Interface mutations in a minibinder against a Nocardioidaceae tetratricopeptide repeat protein

The starting design was a 76-residue minibinder that rested its second and third helices against a tetratricopeptide repeat protein from Nocardioidaceae. All structures and binding outcomes here were predicted, with no experimental measurements behind them.

Target sequence: MSEFEFTAPRAIFMPQRGYEDAYRTAYDLLVRRFPAEALSLIEPALAEDSDHRGLLTLRAWAYMLRAQLGRAEADLRALVERDPSDAWALHGLGRVLERQFRPAEALGYLRLAAVMSDDYDHQAAVYRVEQQLARES

Starting binder sequence: MGIKEQKKEFKKQHKEVLKNGKRAAKDPEYYTTYRLLMIEGKKFRKLVKEGDPAATKTFNIYDKIFMLFIEALRKQ

Backbone model:
Amino acid sequence: MSEFEFTAPRAIFMPQRGYEDAYRTAYDLLVRRFPAEALSLIEPALAEDSDHRGLLTLRAWAYMLRAQLGRAEADLRALVERDPSDAWALHGLGRVLERQFRPAEALGYLRLAAVMSDDYDHQAAVYRVEQQLARES
Amino acid sequence: MGIKEQKKEFKKQHKEVLKNGKRAAKDPEYYTTYRLLMIEGKKFRKLVKEGDPAATKTFNIYDKIFMLFIEALRKQ
Repeated sequence: MSEFEFTAPRAIFMPQRGYEDAYRTAYDLLVRRFPAEALSLIEPALAEDSDHRGLLTLRAWAYMLRAQLGRAEADLRALVERDPSDAWALHGLGRVLERQFRPAEALGYLRLAAVMSDDYDHQAAVYRVEQQLARES
Repeated sequence: MGIKEQKKEFKKQHKEVLKNGKRAAKDPEYYTTYRLLMIEGKKFRKLVKEGDPAATKTFNIYDKIFMLFIEALRKQ
């Protein structure tokens, strides 16, 4: 019964040089819903290379699974600013903002995610938030 | 579309973005795309100046964000 049901990011088996074992192990832990254990691998690696996109993606995912919304938002914003075509990060950021009761801002990112991908779940999120905003207006 | 045409289109589009900056700053929905357009536009200018072929990819992303920005503003 997860508060944040969403699709896992695509696995990146050669995302950046180094940290392949930490990445693969953390990814598997997150799939199995062990985000605290995944963070214990991710955090030391990011302390050594704070710009590692693959590990930052996994940390954002871990924070989302743990409902650490502020920390997830920060990591997702960094991902989106580096690559605004990252549909997973865009959708994740929108969902996190939605959960923080910021639906107008969320809608902007959810729409971008739907444009950058051909994913029904991304479009469904747009419709959900549009309906919410229409009821509140 | 080649890089020469991309530069022309970017200049036209970015002028429109800057024109609507005050309006976008007041609305959280539009500010998200506005902020990304400013960031991505700066990247595009840098890559063009450097002659980096990644400029085309950056323009294509910019163009997608721009279309959402303008569509939303024109519905208001």

On binder helix 2, Pro28, Thr32, Thr33, Leu36, Ile39 and Glu40 met target Glu105, Tyr109, Leu112, Val80, Glu81 and Pro84, respectively. Binder Glu29 formed a salt bridge with target Arg111, and binder Arg35 formed another with target Glu81 while lying near the like-charged Arg77. Helix 3 laid Ile61, Lys64, Ile65 and Leu68 across a largely nonpolar target surface that included Pro84, Leu112, Val115 and Met116. Each binder mutant was made from and compared with the baseline, the best design up to that point.

1. R35L with K64I was predicted to be roughly neutral, and the starting design remained the baseline. In a shifted pose, Leu35 met target Pro84, giving up both the attraction to Glu81 and the repulsion from Arg77, changes that may have offset each other. Ile64 kept target Val115 but lost Met116.

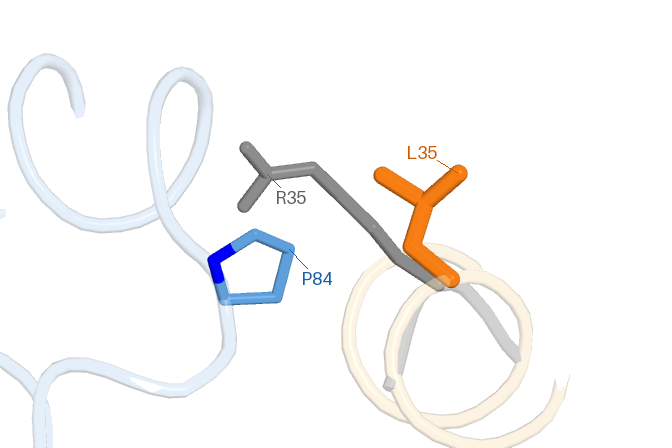
R35L is shown with the old side chain in gray, the new one in orange and target Pro84 in blue. Each close-up shows one of several predicted models, with close polar atoms joined by dashes; the text follows the consensus of the predictions, so the two can differ.

2. K43N with K64R ranked far lower. Binder Lys43 had hydrogen-bonded to the target backbone at Glu81 and Arg82, and Lys64 had lain against target Val115 and Met116. The shorter asparagine may not have reached that backbone, but the mutant could not be placed reliably enough to tell.

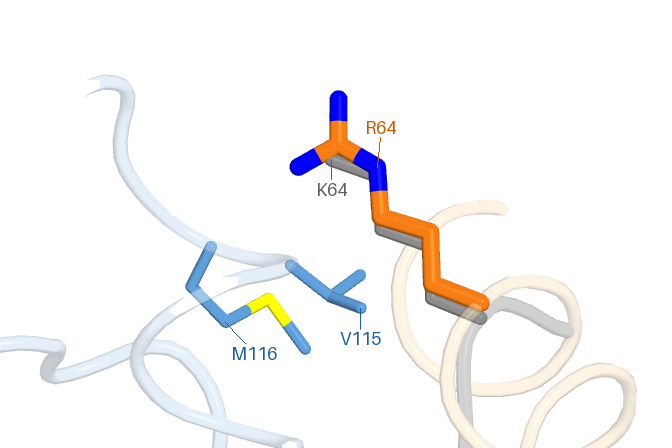
K64R is shown with target Val115 and Met116.

3. I61Y with K64L was predicted to diminish binding greatly. Ile61 had rested on target Pro84 and Ser85, whereas Tyr61 only grazed target Val115, which Leu64 also contacted. The binder shifted and lost its salt bridge to target Arg111, possibly because the aromatic ring did not fit where isoleucine had.

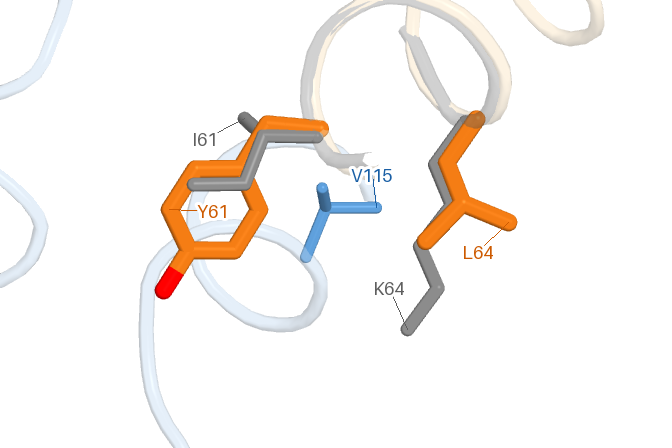
I61Y and K64L are shown with target Val115.

4. The mutant carrying E40D and K64D ranked far worse, and its binding mode was uncertain. Glu40 had touched target Pro84, and Lys64 target Val115 and Met116. Long charged side chains can cover nonpolar surface with their methylene groups, which the short aspartates probably did less well.

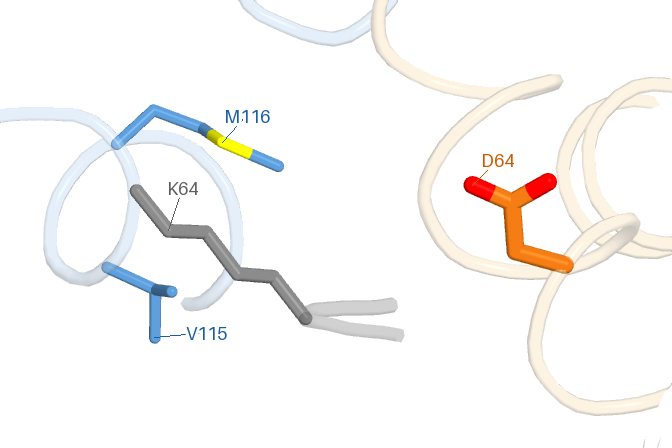
K64D is drawn with target Val115 and Met116.

5. P28L with I39L was predicted to be strongly deleterious. The original residues had contacted target Glu105 and Glu81, respectively, and no dependable complex emerged without them. Both replacements were nonpolar, so side-chain shape or the backbone constraint of proline may have mattered.

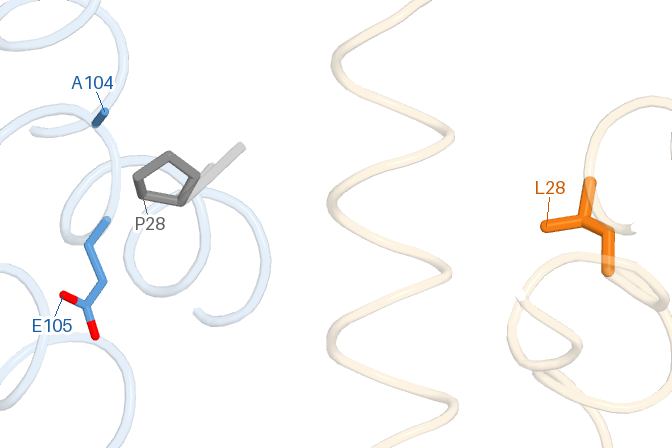
P28L is shown with target Ala104 and Glu105.

6. L36W with I61W ranked far below the baseline. Leu36 had sat against target Val80, and Ile61 against target Pro84 and Ser85. Two bulky indole rings plausibly crowded this region, although the mutant's position on the target was unresolved.

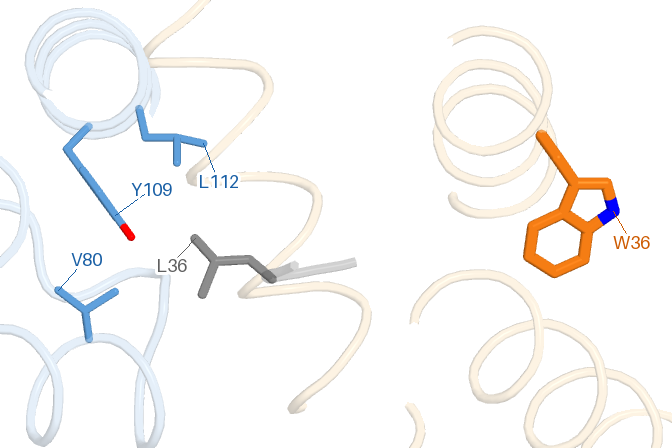
L36W is shown with target Val80, Tyr109 and Leu112.

7. Pairing P28W with K64L was predicted to diminish binding sharply. Pro28 had met target Glu105, and Lys64 target Val115 and Met116, but no trustworthy contacts could be assigned to their replacements. K64L also occurred in mutant 3, yet neither pairing isolated its effect.

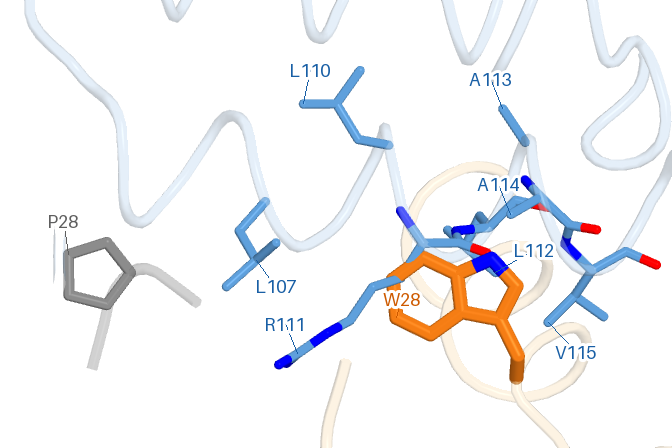
P28W is shown with target residues including Leu107, Arg111, Leu112 and Val115.

8. R35H with M67P ranked higher, and both mutations entered the baseline. His35 replaced the salt bridge to target Glu81 with a hydrogen bond, while binder Glu29 gained contact with target Gly108, and binder Ile65 with target Met116. A mostly uncharged histidine may have kept a polar partner while easing repulsion from target Arg77. Pro67, like the methionine before it, made no steady target contact. Proline usually disturbs helices, and its contribution here could not be separated.

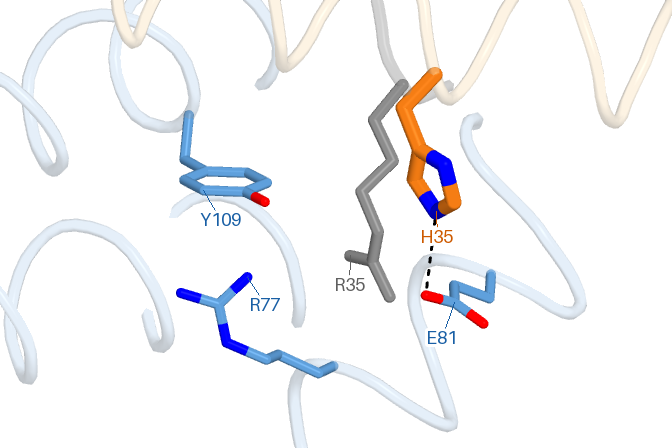
R35H is shown with target Arg77, Glu81 and Tyr109.

9. P28S with E40K ranked far worse than the new baseline. Pro28 had lain against target Ala104 and Glu105, and Glu40 against target Pro84. Without a reliable model of the complex, the loss of the proline ring could not be distinguished from the charge reversal.

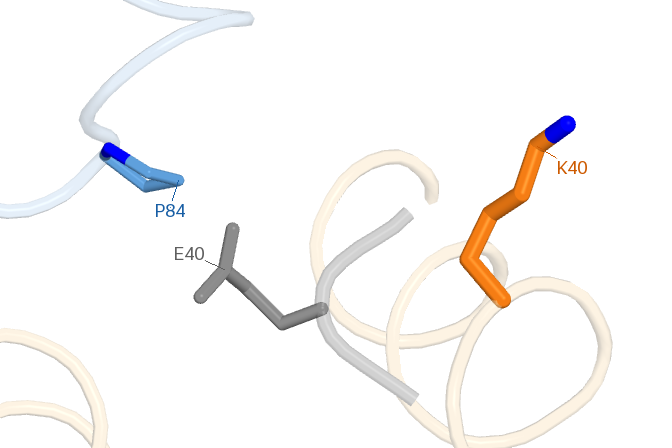
E40K is shown with target Pro84.

10. P28E with L68E was predicted to be highly deleterious, leaving the binder's placement in doubt. Leu68 had covered target Arg111, Leu112 and Val115. Glutamate could in principle pair with the arginine, but burying a charge beside the other two was probably costly. The proline facing target Ala104 and Glu105 was also removed.

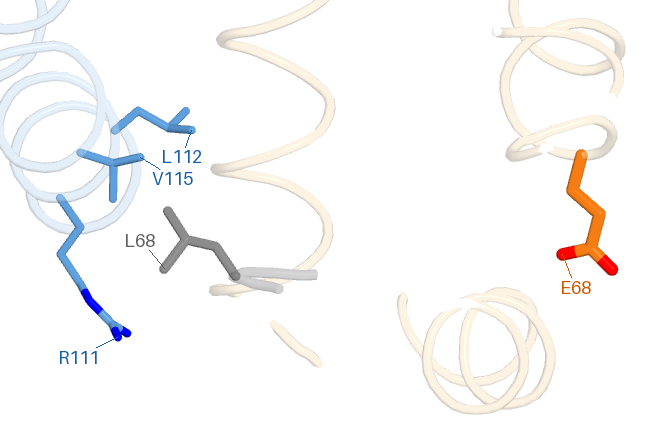
L68E is shown with target Arg111, Leu112 and Val115.

11. Together, H35Y and L68M ranked much lower and yielded no well-defined interface. Tyrosine may have been too long to reproduce the hydrogen bond from His35 to target Glu81, and flexible methionine may have fitted the surface around target Leu112 less snugly than leucine.

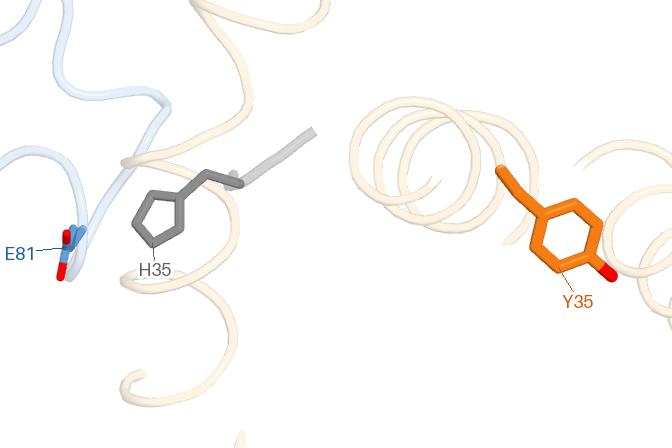
H35Y is shown with target Glu81.

12. H35A with I61Q was predicted to diminish binding severely. An alanine side chain could not hydrogen-bond to target Glu81, and glutamine put a polar amide where Ile61 had offered hydrocarbon. Either could have contributed, and the modelled arrangement was too uncertain to decide.

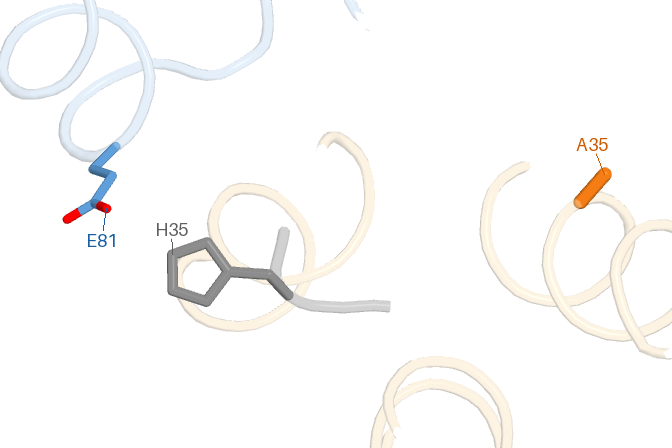
H35A is drawn with target Glu81.

13. A54K with L68I ranked lower. Binder position 54 made no steady target contact before or after, and Ile68 retained target Arg111, Leu112 and Val115. The contacts with target Gly108 and Met116 gained in mutant 8 disappeared, while binder Lys43 gained a hydrogen bond to the backbone of target Glu81. These mixed changes did not clearly explain the decline.

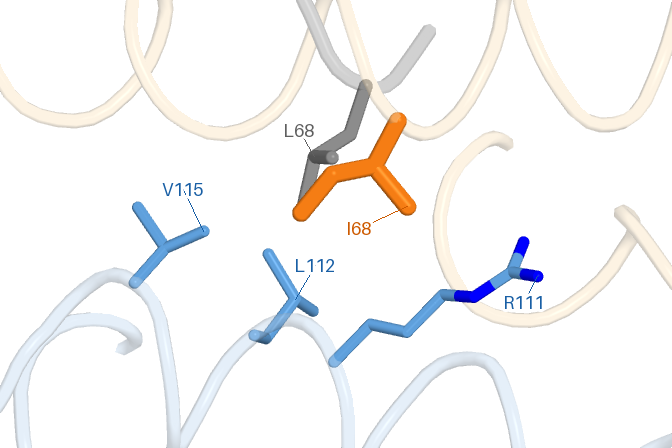
L68I is shown with target Arg111, Leu112 and Val115.

14. E29N with I65W ranked far worse and had no convincing bound orientation. Asparagine lacked the charge with which Glu29 had paired with target Arg111. Tryptophan may have been too large for the space Ile65 had occupied against target Leu112 and Met116.

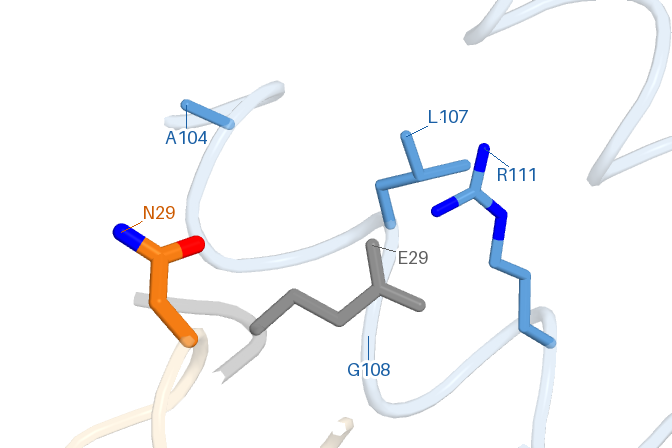
E29N is shown with target Ala104, Leu107, Gly108 and Arg111.

15. E29L with I65L was predicted to boost binding, and both mutations were carried forward. Leu29 gave up the salt bridge to target Arg111 and nestled against Gly108, Tyr109 and Leu112, with a backbone hydrogen bond to Tyr109. Leu65 kept target Met116 and exchanged Leu112 for Val115. As the pose shifted, binder Thr32 moved from target Tyr109 to Val80 and Leu112, binder Thr33 gained target Leu112, and binder His35 lost its hydrogen bond. Better nonpolar coverage may have outweighed the lost polar interactions, though neither leucine could be credited alone.

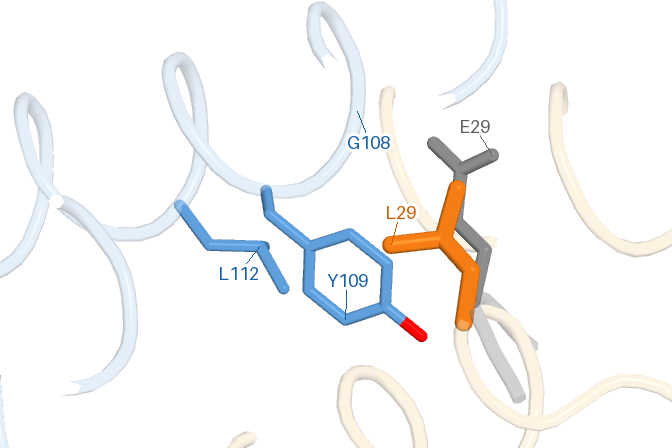
E29L is shown with target Gly108, Tyr109 and Leu112.

16. L36D with K64F ranked far lower than this baseline and could not be positioned with confidence. Leu36 had by then come to sit among target Pro84, Ser85, Leu112 and Met116, a mostly nonpolar site likely to disfavor a carboxylate. The effect of replacing Lys64 beside target Val115 remained unknown.

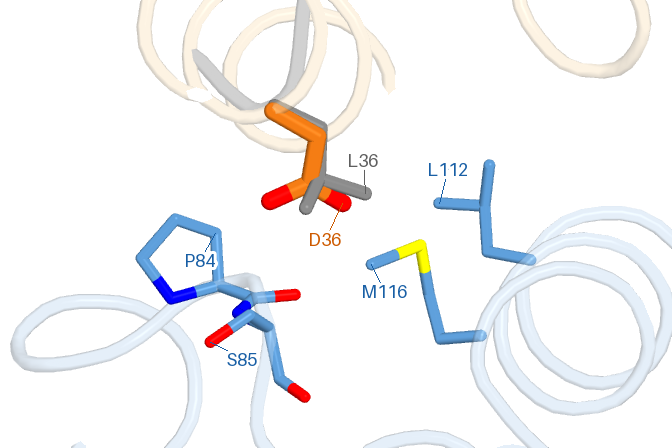
L36D is shown with target Pro84, Ser85, Leu112 and Met116.

17. P28W with H35K was predicted to be strongly deleterious. Pro28 had brushed target Arg77 and Tyr109, and His35 had rested on target Pro84, but neither replacement held a steady contact. The binder also moved, separating its Thr32 from target Val80 and its Leu65 from target Met116, which suggested a less complete interface.

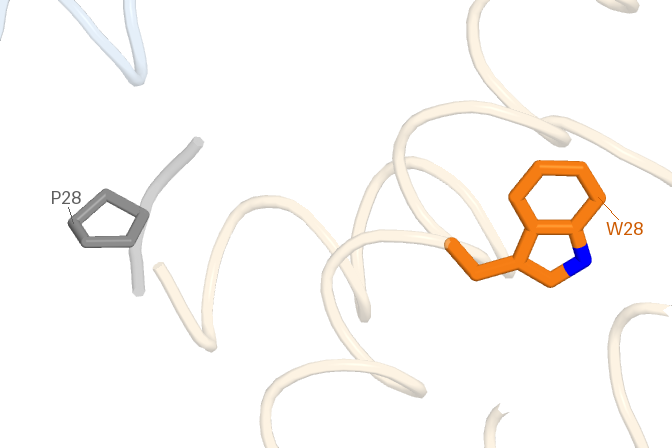
P28W is shown with no target residue close enough to be drawn.

18. P28D with E40F ranked far worse, with no credible docking geometry. Pro28 had only lightly touched target Arg77 and Tyr109, as Glu40 had target Met116, so the contacts offered little explanation for so large a drop.

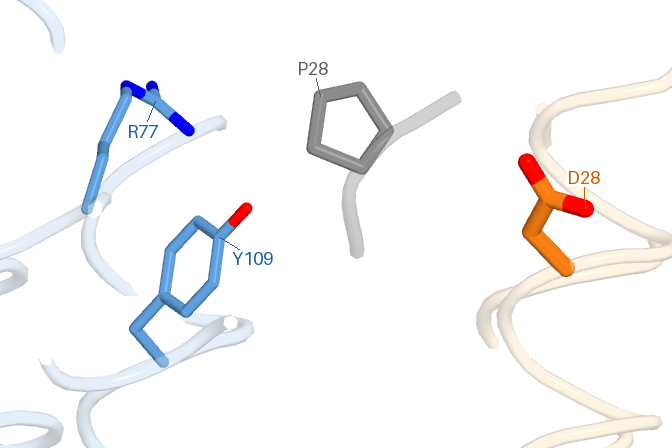
P28D is shown with target Arg77 and Tyr109.

The best design overall was mutant 15, which carried E29L, R35H, I65L and M67P. It ranked far better than the start, and its interface was predicted with confidence.

Final binder sequence: MGIKEQKKEFKKQHKEVLKNGKRAAKDPLYYTTYHLLMIEGKKFRKLVKEGDPAATKTFNIYDKLFPLFIEALRKQ

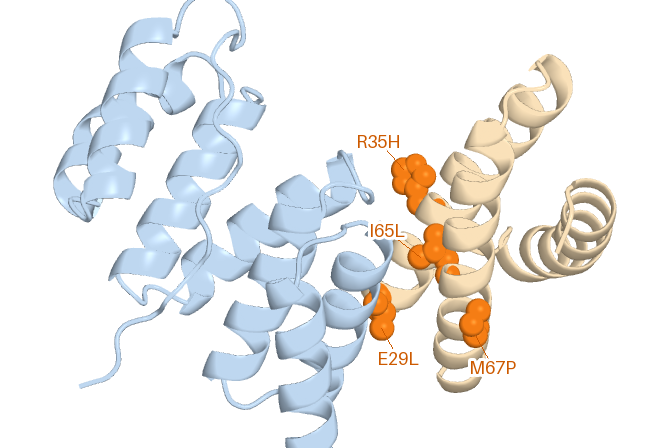
The final complex is shown with the target in pale blue, the binder in pale orange and the side chains that differ from the start as orange spheres.

The predictions favored medium-sized aliphatic side chains over the target surface formed by Pro84, Tyr109, Leu112, Val115 and Met116. Binder Leu29, Leu36 and Ile39 supplied these from helix 2, supported by the small Thr32 and Thr33 on target Leu112 and by His35 on target Pro84. Helix 3 added Ile61, Leu65 and the long Lys64 around target Val115 and Met116, while binder Leu68 leaned on target Arg111 and binder Glu71 formed a salt bridge with it.

Because mutations came in pairs, the preferences at single positions remained inferences. The predictions disfavored mutants with bulky aromatics at binder positions 36, 61 or 65, or acidic residues at 36, 64 or 68. Every mutant that replaced binder Pro28 or Glu40 also ranked far lower, which argued for keeping both despite their slight contacts in the final design.